Biochemist: The target is the immunity protein Imm1 from Saccharopolyspora, and the binder is a 68-residue minibinder.

Target sequence: MSIRAGWAVVGLDGSYQGLNTTLGTPEDVAGFVEQLSDPQADSARLVHNGRPLWDAETNFPDHGVFAAVVDGFGYLSYQDATRDKAYPEGDPASEGCEFDDDDFPPGSGLPVEQFTKTLVEFLHTADRPASVTWLDLYPETAGE

Starting binder: SRYRRKYFQHLFEDEENGKVQFLTLVLEKNPEGEVKARVLPLIGSPDGELSEEQEEKIEIAVEKFKER

Structure prediction before any mutation:
Amino acid sequence: MSIRAGWAVVGLDGSYQGLNTTLGTPEDVAGFVEQLSDPQADSARLVHNGRPLWDAETNFPDHGVFAAVVDGFGYLSYQDATRDKAYPEGDPASEGCEFDDDDFPPGSGLPVEQFTKTLVEFLHTADRPASVTWLDLYPETAGE
Amino acid sequence: SRYRRKYFQHLFEDEENGKVQFLTLVLEKNPEGEVKARVLPLIGSPDGELSEEQEEKIEIAVEKFKER
């Protein structure tokens, strides 16, 4: 199983460079986290090939996962066909960050070492990492 | 009232040109059942233009989302 990751680096002069990589090992994940630590790096989009297709005709995967590394914290958002978009309950010192594609709320950041382990768990399980607590922004009302 | 929002990431590879694009389709259904679609800026395409194939797949996905 592997993850395909895509992000961009935008220079101070406005230059654009689209980047992508394949994450197959914990070492690949560690290298990816270092690349996202670049202050000029945008948030990344992750596609896990171990997850089912949402729709076989269009080949859309069933999930949407965004990642970023800012000021020593890793941020993650996770959504799939059965789970609404959620963020980790992270370190209260994390200030959050804003990108055109996604915003990551204050307090959702994980220390980089923990963030790396969380991504390795996602790589190995193809599921939302269970090693962190997730805050569901759209909780179901108990409709009973 | 509750909105249902889903993010679908699709990877497009053009092996002949080595071009890799990430398309993220955001589908949202409001409580009345109306569906809105938004495509986030493409990764791997600085001009952001969608191909006919990508547009067709988006149309099909929107229709299927309305049904589900």
């Amino acid at each position: 199983m592997s993850i395909r990751a895509g992000w961009a680096v935008v220079g101070l002069d406005g230059s654009y460079q689209g980047l992508n990589t394949t994450l197959g090992t914990p070492e690949d994940v560690a290298g990816f986290v270092e690349q996202l630590s670049d202050p000029q790096a945008d948030s990344a989009r992750l596609v896990h090939n171990g997850r089912p297709l949402w729709d076989a005709e269009t080949n859309f995967p069933d999930h949407g996962v965004f990642a970023a590394v800012v000021d020593g914290f890793g941020y993650l958002s996770y959504q799939d066909a059965t789970r609404d978009k959620a963020y980790p309950e992270g370190d209260p010192a994390s200030e959050g960050c804003e990108f055109d594609d996604d915003d990551f709320p204050p307090g959702s950041g994980l220390p980089v070492e923990q963030f790396t382990k969380t991504l390795v768990e996602f790589l190995h399980t193809a599921d939302r990492p269970a090693s962190v607590t997730w805050l569901d922004l759209y909780p179901e009302t108990a409709g009973e | 009232s509750r909105y249902r929002r889903k993010y679908f990431q699709h990877l497009f590879e053009d092996e002949e040109n080595g071009k890799v694009q990430f398309l993220t389709l955001v589908l949202e259904k409001n409580p009345e059942g109306e569906v809105k679609a938004r495509v986030l800026p493409l990764i791997g395409s600085p001009d952001g233009e969608l191909s006919e194939e990508q547009e067709e797949k988006i149309e099909i996905a929107v229709e299927k989302f309305k049904e589900r």

Where does the binder sit?

Structural biologist: Against several of the target's strands and their neighbouring loops, a surface mixing aromatic and charged side chains. Every structure and binding outcome here is computed, not measured.

Biochemist: The first trial mutates the binder with F22K+L25Y. What happens?

Structural biologist: Binder Phe22 lies against target Arg4, Ala5, Gly6, Arg45 and Val47, and binder Leu25 against target Phe60. The pair is predicted to weaken binding greatly. No reliable pose emerges, so contacts cannot explain why. The starting sequence remains the working design, the one each trial builds on and is compared with.

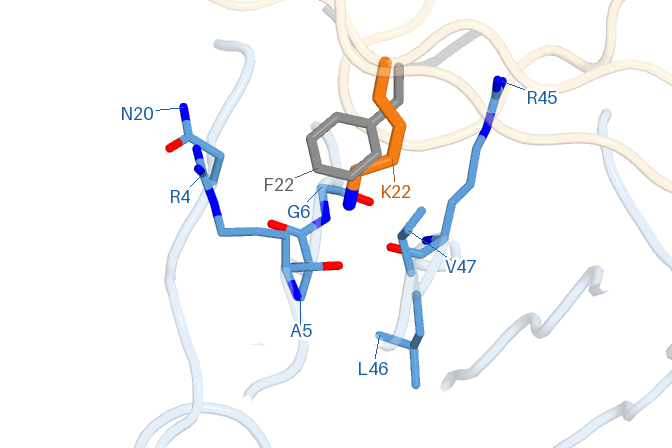
F22K is overlaid on the earlier pose near target Arg4, Arg45 and Val47, with the old side chain gray, the new one orange and target residues blue. Dashes in these pictures mark polar contacts in a single prediction; the description keeps to bonds found in a majority of the models.

Biochemist: What about T24E+P46Y?

Structural biologist: Binder Thr24 hydrogen-bonds to target Arg45, and binder Pro46 rests on target Tyr16. The modelled interface deteriorates sharply. The glutamate only grazes target Arg45 and Phe66, and the tyrosine finds no lasting partner. An acid near an arginine does not guarantee a salt bridge.

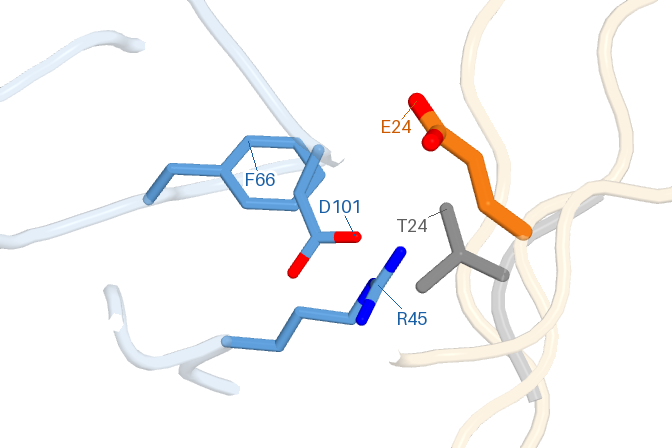
T24E is shown with target Arg45, Phe66 and Asp101.

Biochemist: And F22Q+P46Y, replacing that same ring and proline?

Structural biologist: It is predicted to bind worse. The glutamine touches only target Arg45, the tyrosine again lacks a steady contact, and binder Gly44 loses its hydrogen bond to target Tyr16. Losing the ring's broad packing may contribute.

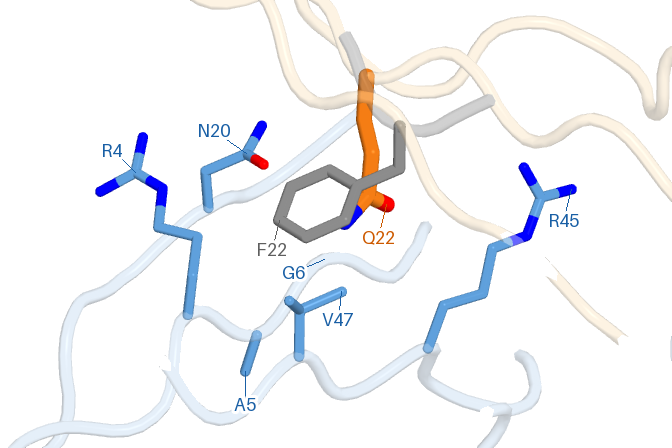
F22Q is shown with target Arg4, Gly6 and Arg45.

Biochemist: F22E+T24S changes two residues that touch target Arg45. How does it fare?

Structural biologist: It is less likely to bind, by the model. The serine keeps the hydrogen bond and the glutamate forms a salt bridge with target Arg4, but the pose shifts, and binder Tyr7 loses its packing on target Phe66. The new charge pair apparently cannot compensate.

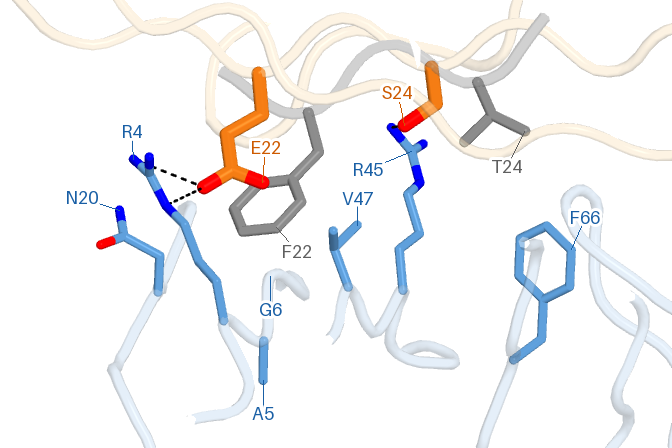
F22E+T24S is shown with target Arg4, Arg45 and Phe66.

Biochemist: What does L11F+A61L do?

Structural biologist: Binder Leu11, on the first strand, touches target Arg4, while Ala61, on the binder's helix, touches target Phe60. The pair is predicted to strengthen binding and joins the working design. The phenylalanine additionally reaches target Val47, and the leucine adds target Trp54 and Asp55. Larger hydrophobic groups plausibly fill the interface better, although some contacts with target Arg45 are lost.

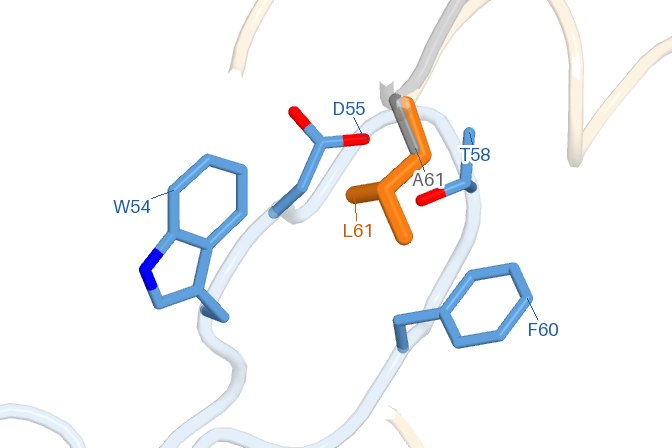
A61L is shown with target Trp54, Asp55 and Phe60.

Biochemist: And K6R+Q9T, both on the first strand?

Structural biologist: Binder Lys6 and Gln9 hydrogen-bond to the target backbone at Asp80 and Val65, respectively. The modelled interface improves, so both mutations are carried forward. The arginine keeps its bond, lies against target Gln79 and pairs with target Asp84. The threonine gives up its bond but packs against target Arg45 and Val47. Either charge pairing or the fit of a compact, strand-favoring residue could be responsible.

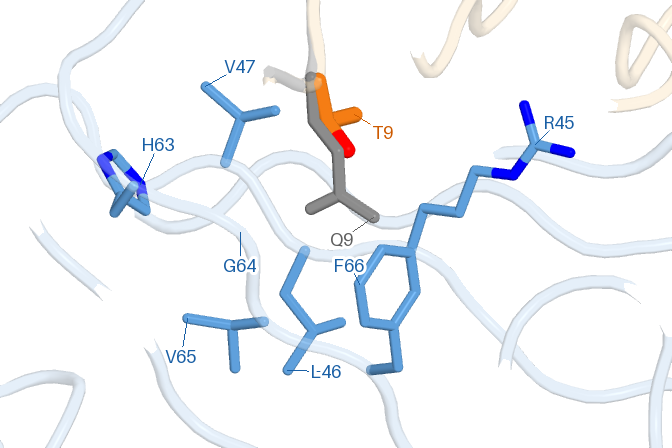
Q9T is shown with target Arg45, Val47 and Val65.

Biochemist: How about H10K+P41K?

Structural biologist: Binder His10 hydrogen-bonds to the backbone of target Thr58 and Asn59, and the backbone of binder Pro41 bonds to target Arg45. The pair is predicted to be tolerated, with no gain, and is not kept. Those bonds disappear, but binder Lys10 still touches target Asn59 and Phe60. Binder Lys41 pairs with target Asp42, perhaps compensating despite the like charge of target Arg45 nearby.

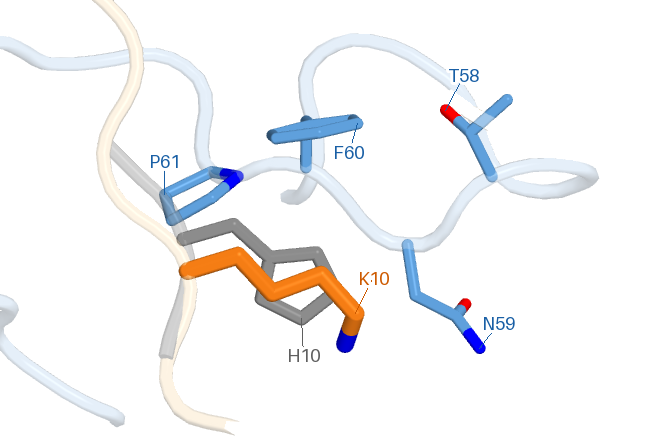
H10K is shown with target Thr58, Asn59 and Phe60.

Biochemist: What comes of V20T+E32S?

Structural biologist: Binder Val20 touches target Asn20, while binder Glu32, in a loop, has no steady target partner. Predicted binding weakens. The threonine adds a hydrogen bond to target Arg4 and the serine makes no lasting contact. Binder Phe22 loses some packing, but it also does so in the tolerated previous trial, so the cause is unclear.

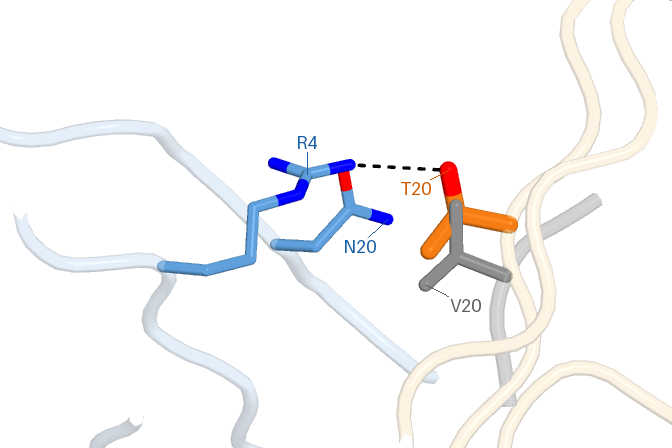
V20T is shown with target Arg4 and Asn20.

Biochemist: And R5S+I60R?

Structural biologist: Binder Arg5 hydrogen-bonds to target Gln79, Thr141 and Ala142, and binder Ile60 rests on target Glu57 and Thr58. This variant is predicted to bind far worse. The serine keeps only the backbone bond to Gln79, the new arginine pairs with Glu57, and the pose moves. Releasing the target's tail or losing helix packing may be the cost.

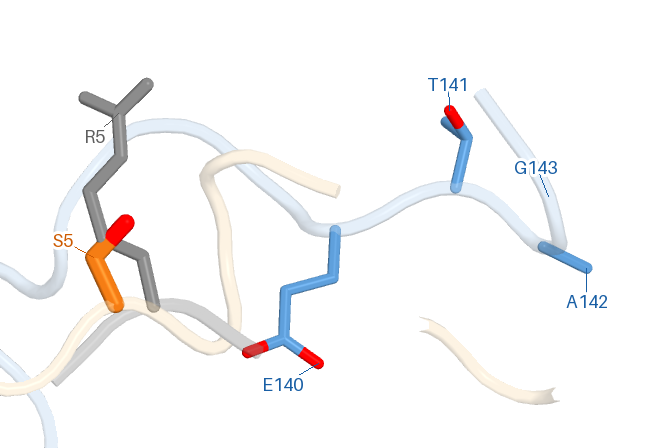
R5S is shown with target Thr141 and Ala142.

Biochemist: What about H10K+R38K?

Structural biologist: Binder His10 holds the target loop from Thr58 to Pro61, whereas binder Arg38 has no stable target contact. The pair is predicted to be damaging. Binder Lys10 again lacks the histidine's hydrogen bonds, and Lys38 offers no new contact that might offset this.

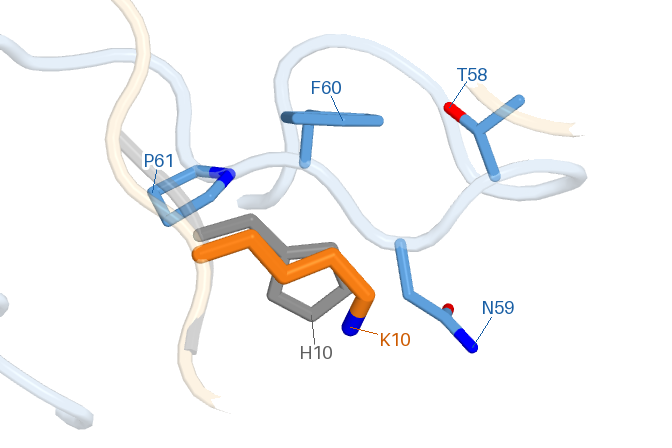
H10K is shown against the target loop from Thr58 to Pro61.

Biochemist: How does R38E+K57R fare?

Structural biologist: Of these two binder residues, only Lys57 steadily touches the target, at Thr58. Binding becomes much less likely, by the model. The arginine gains a bond to that residue's backbone and reaches target Phe60, yet the pose shifts. The glutamate has no lasting partner, and the local contacts don't explain so large a drop.

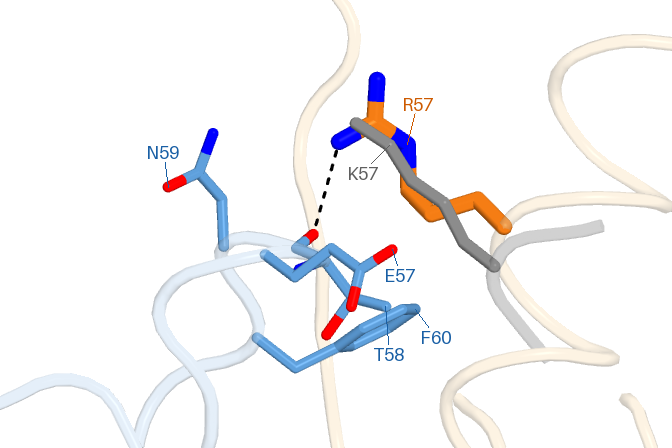
K57R is shown with target Thr58 and Phe60.

Biochemist: V20T+P41K changes the valine on target Asn20 and the proline on target Arg45 and Asp100. What is the result?

Structural biologist: Predicted binding is about unchanged, and the working design stays. The threonine bonds to target Arg4 and the lysine pairs with target Asp42. Both V20T and H10K fare better beside P41K than with their other partners so far, which suggests compensation without isolating it.

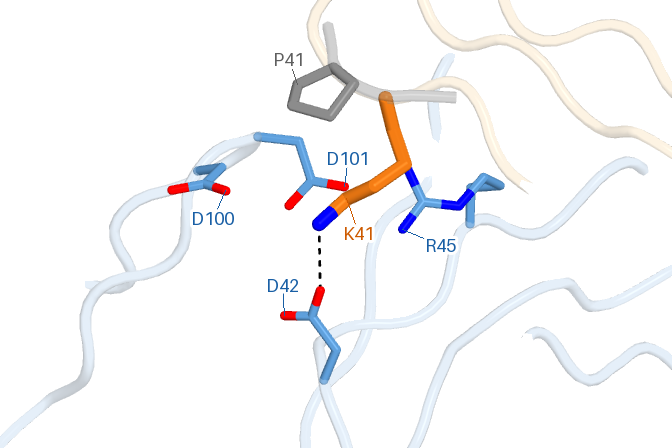
P41K is shown with target Asp42, Arg45 and Asp100.

Biochemist: And H10L+V20L, at the histidine on the target's Thr58 loop and the valine on its Asn20?

Structural biologist: The modelled interface deteriorates markedly. Binder Leu10 touches target Asn59 and Phe60, but its side chain cannot hydrogen-bond, and binder Leu20 loses hold of Asn20. Hydrophobic bulk seems a poor substitute for the original fit.

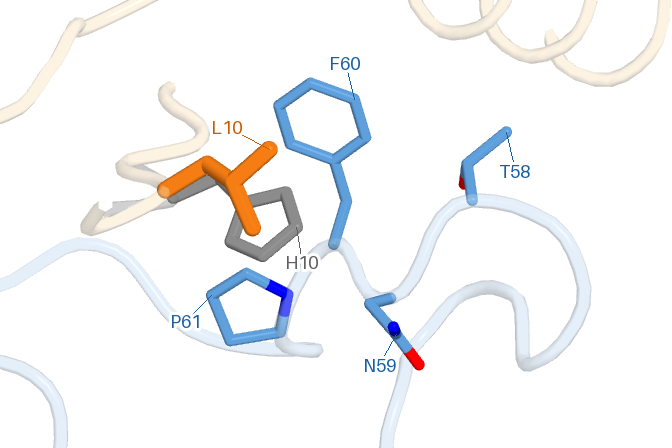
H10L is shown with target Thr58, Asn59 and Phe60.

Biochemist: What does R6T+K36T do?

Structural biologist: Binder Arg6 and Lys36 form salt bridges with target Asp84 and Glu144, respectively. The mutations are predicted to weaken binding. Both bridges vanish, and binder Thr6 merely brushes target Gln79, so these acidic partners probably favor long, positive side chains.

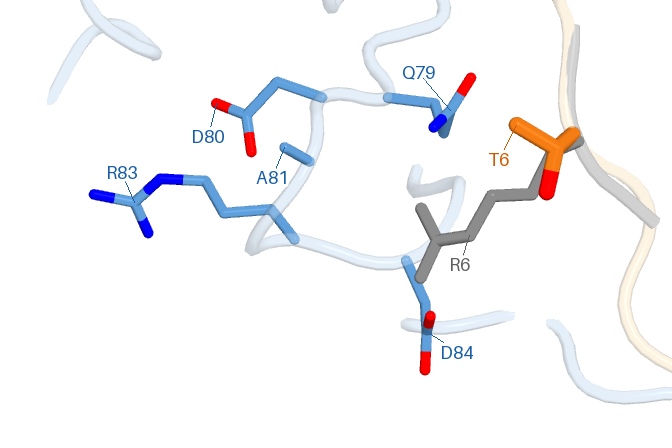
R6T is shown with target Gln79, Asp80 and Asp84.

Biochemist: And P46W+K64Y?

Structural biologist: Binder Pro46 has no steady contact in the working design, while binder Lys64 lies on target Trp54 and pairs with target Asp55 and Glu57. The change is predicted to be severely damaging. The tryptophan finds no partner, the tyrosine keeps some packing but neither salt bridge, and the pose shifts. Removing a positive charge from this acidic loop is a likely contributor.

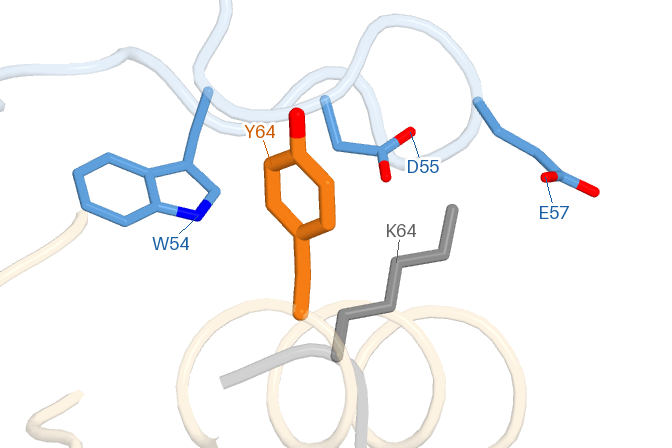
K64Y is shown with target Trp54, Asp55 and Glu57.

Biochemist: How about F11P+L61A?

Structural biologist: Binder Phe11 touches target Arg4 and Val47, and binder Leu61 touches target Trp54, Asp55 and Phe60. The variant is predicted to bind about as well, and is not adopted. The proline retains Val47, the alanine retains Trp54 and Phe60, and binder Arg6 and Tyr7 gain hydrogen bonds to the target backbone. Bulk at positions 11 and 61 thus seems dispensable in this background.

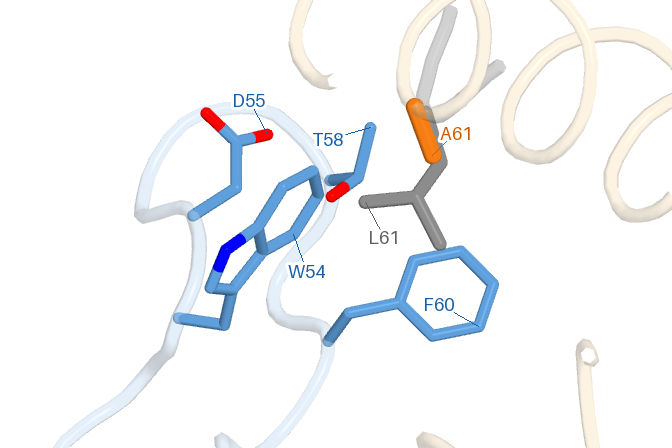
L61A is shown with target Trp54, Asp55 and Phe60.

Biochemist: What happens with R4K+F22S?

Structural biologist: The binder's own Arg4 pairs with target Asp84, and binder Phe22 covers target Arg4, Ala5, Gly6, Asn20 and Arg45. Predicted binding falls steeply. The lysine loses the salt bridge, and the serine only hydrogen-bonds to target Arg45. Either loss could matter.

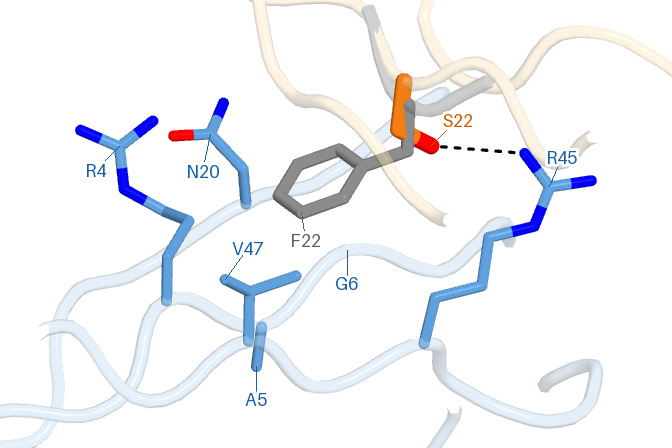
F22S is shown with target Arg4, Gly6 and Arg45.

Biochemist: And L40N+G44N, in a binder loop?

Structural biologist: Binder Leu40 rests against target Asp101, and the backbone of binder Gly44 bonds to target Tyr16. By the model, this variant is far less likely to bind. The asparagines hydrogen-bond to target Asp101 and Gly18, respectively, but the binder shifts. The loop may need leucine's packing or glycine's backbone freedom.

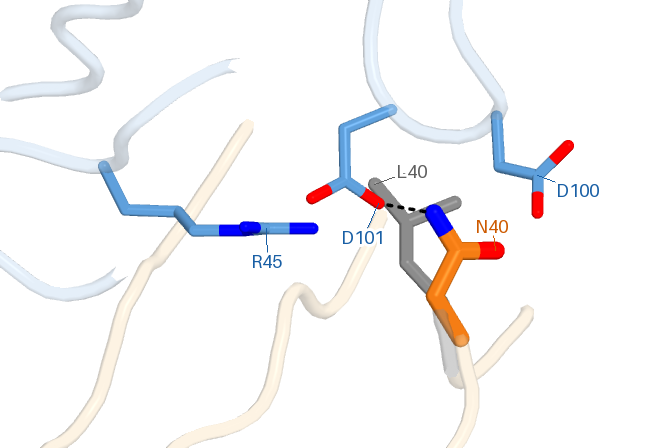
L40N is shown with target Arg45, Asp100 and Asp101.

Biochemist: What about V20T+R38E, at the valine on target Asn20 and the arginine with no steady partner?

Structural biologist: It is predicted to bind worse. The threonine again bonds to target Arg4, the glutamate makes no lasting contact, and binder His10 and Phe22 lose some packing. The tolerated V20T+P41K shares those losses, so they don't settle the cause.

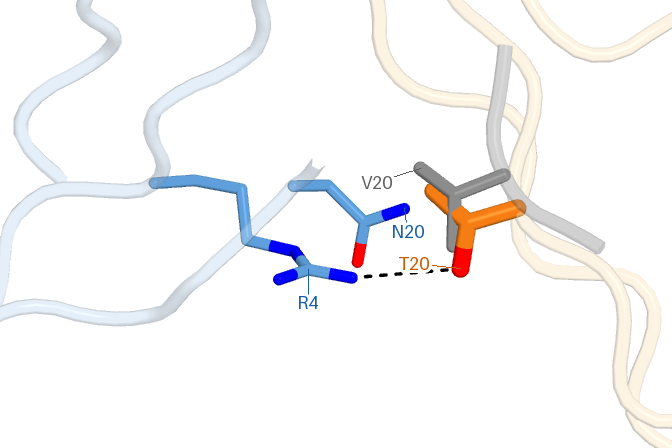
V20T is shown beside target Arg4 and Asn20.

Biochemist: Which design comes out best overall?

Structural biologist: The working design carrying K6R+Q9T+L11F+A61L. It is predicted to bind far better than the start, with a confidently modelled interface.

Final binder: SRYRRRYFTHFFEDEENGKVQFLTLVLEKNPEGEVKARVLPLIGSPDGELSEEQEEKIEILVEKFKER

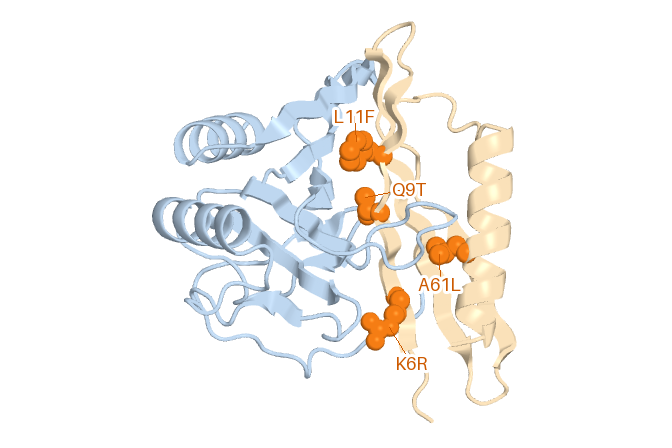
The final complex is shown with the target pale blue, the binder pale orange and the side chains that differ from the start as orange spheres.

Biochemist: So what does this target want from a binder?

Structural biologist: The predictions favor hydrophobic packing flanked by positive charges, though paired mutations leave individual contributions uncertain. Binder Phe22 spreads its ring over target Arg4 to Gly6 and Arg45, and every variant replacing it fares worse. Binder Tyr7 meets target Phe66, while binder Phe8, Leu23, Leu61 and Phe65 cover the patch formed by target Trp54 and Phe60. Binder Thr9 and Phe11 sit on target Val47, although positions 11 and 61 also accept smaller nonpolar residues.

Long, positive side chains suit the acidic loops: binder Arg4 and Arg6 at target Asp84, binder Lys36 at target Glu144, and binder Lys64 at target Asp55 and Glu57. The model also favors keeping the binder's Arg5 and His10, which bond to the target backbone, along with its Val20, Thr24, Leu40, Gly44 and Ile60.

The predictions argue against trading the position 22 ring for a polar group, stripping those salt bridges, or placing acids at binder positions 24 and 38. A new hydrogen bond or salt bridge is no assurance of progress, and every variant whose pose shifts is predicted to bind worse.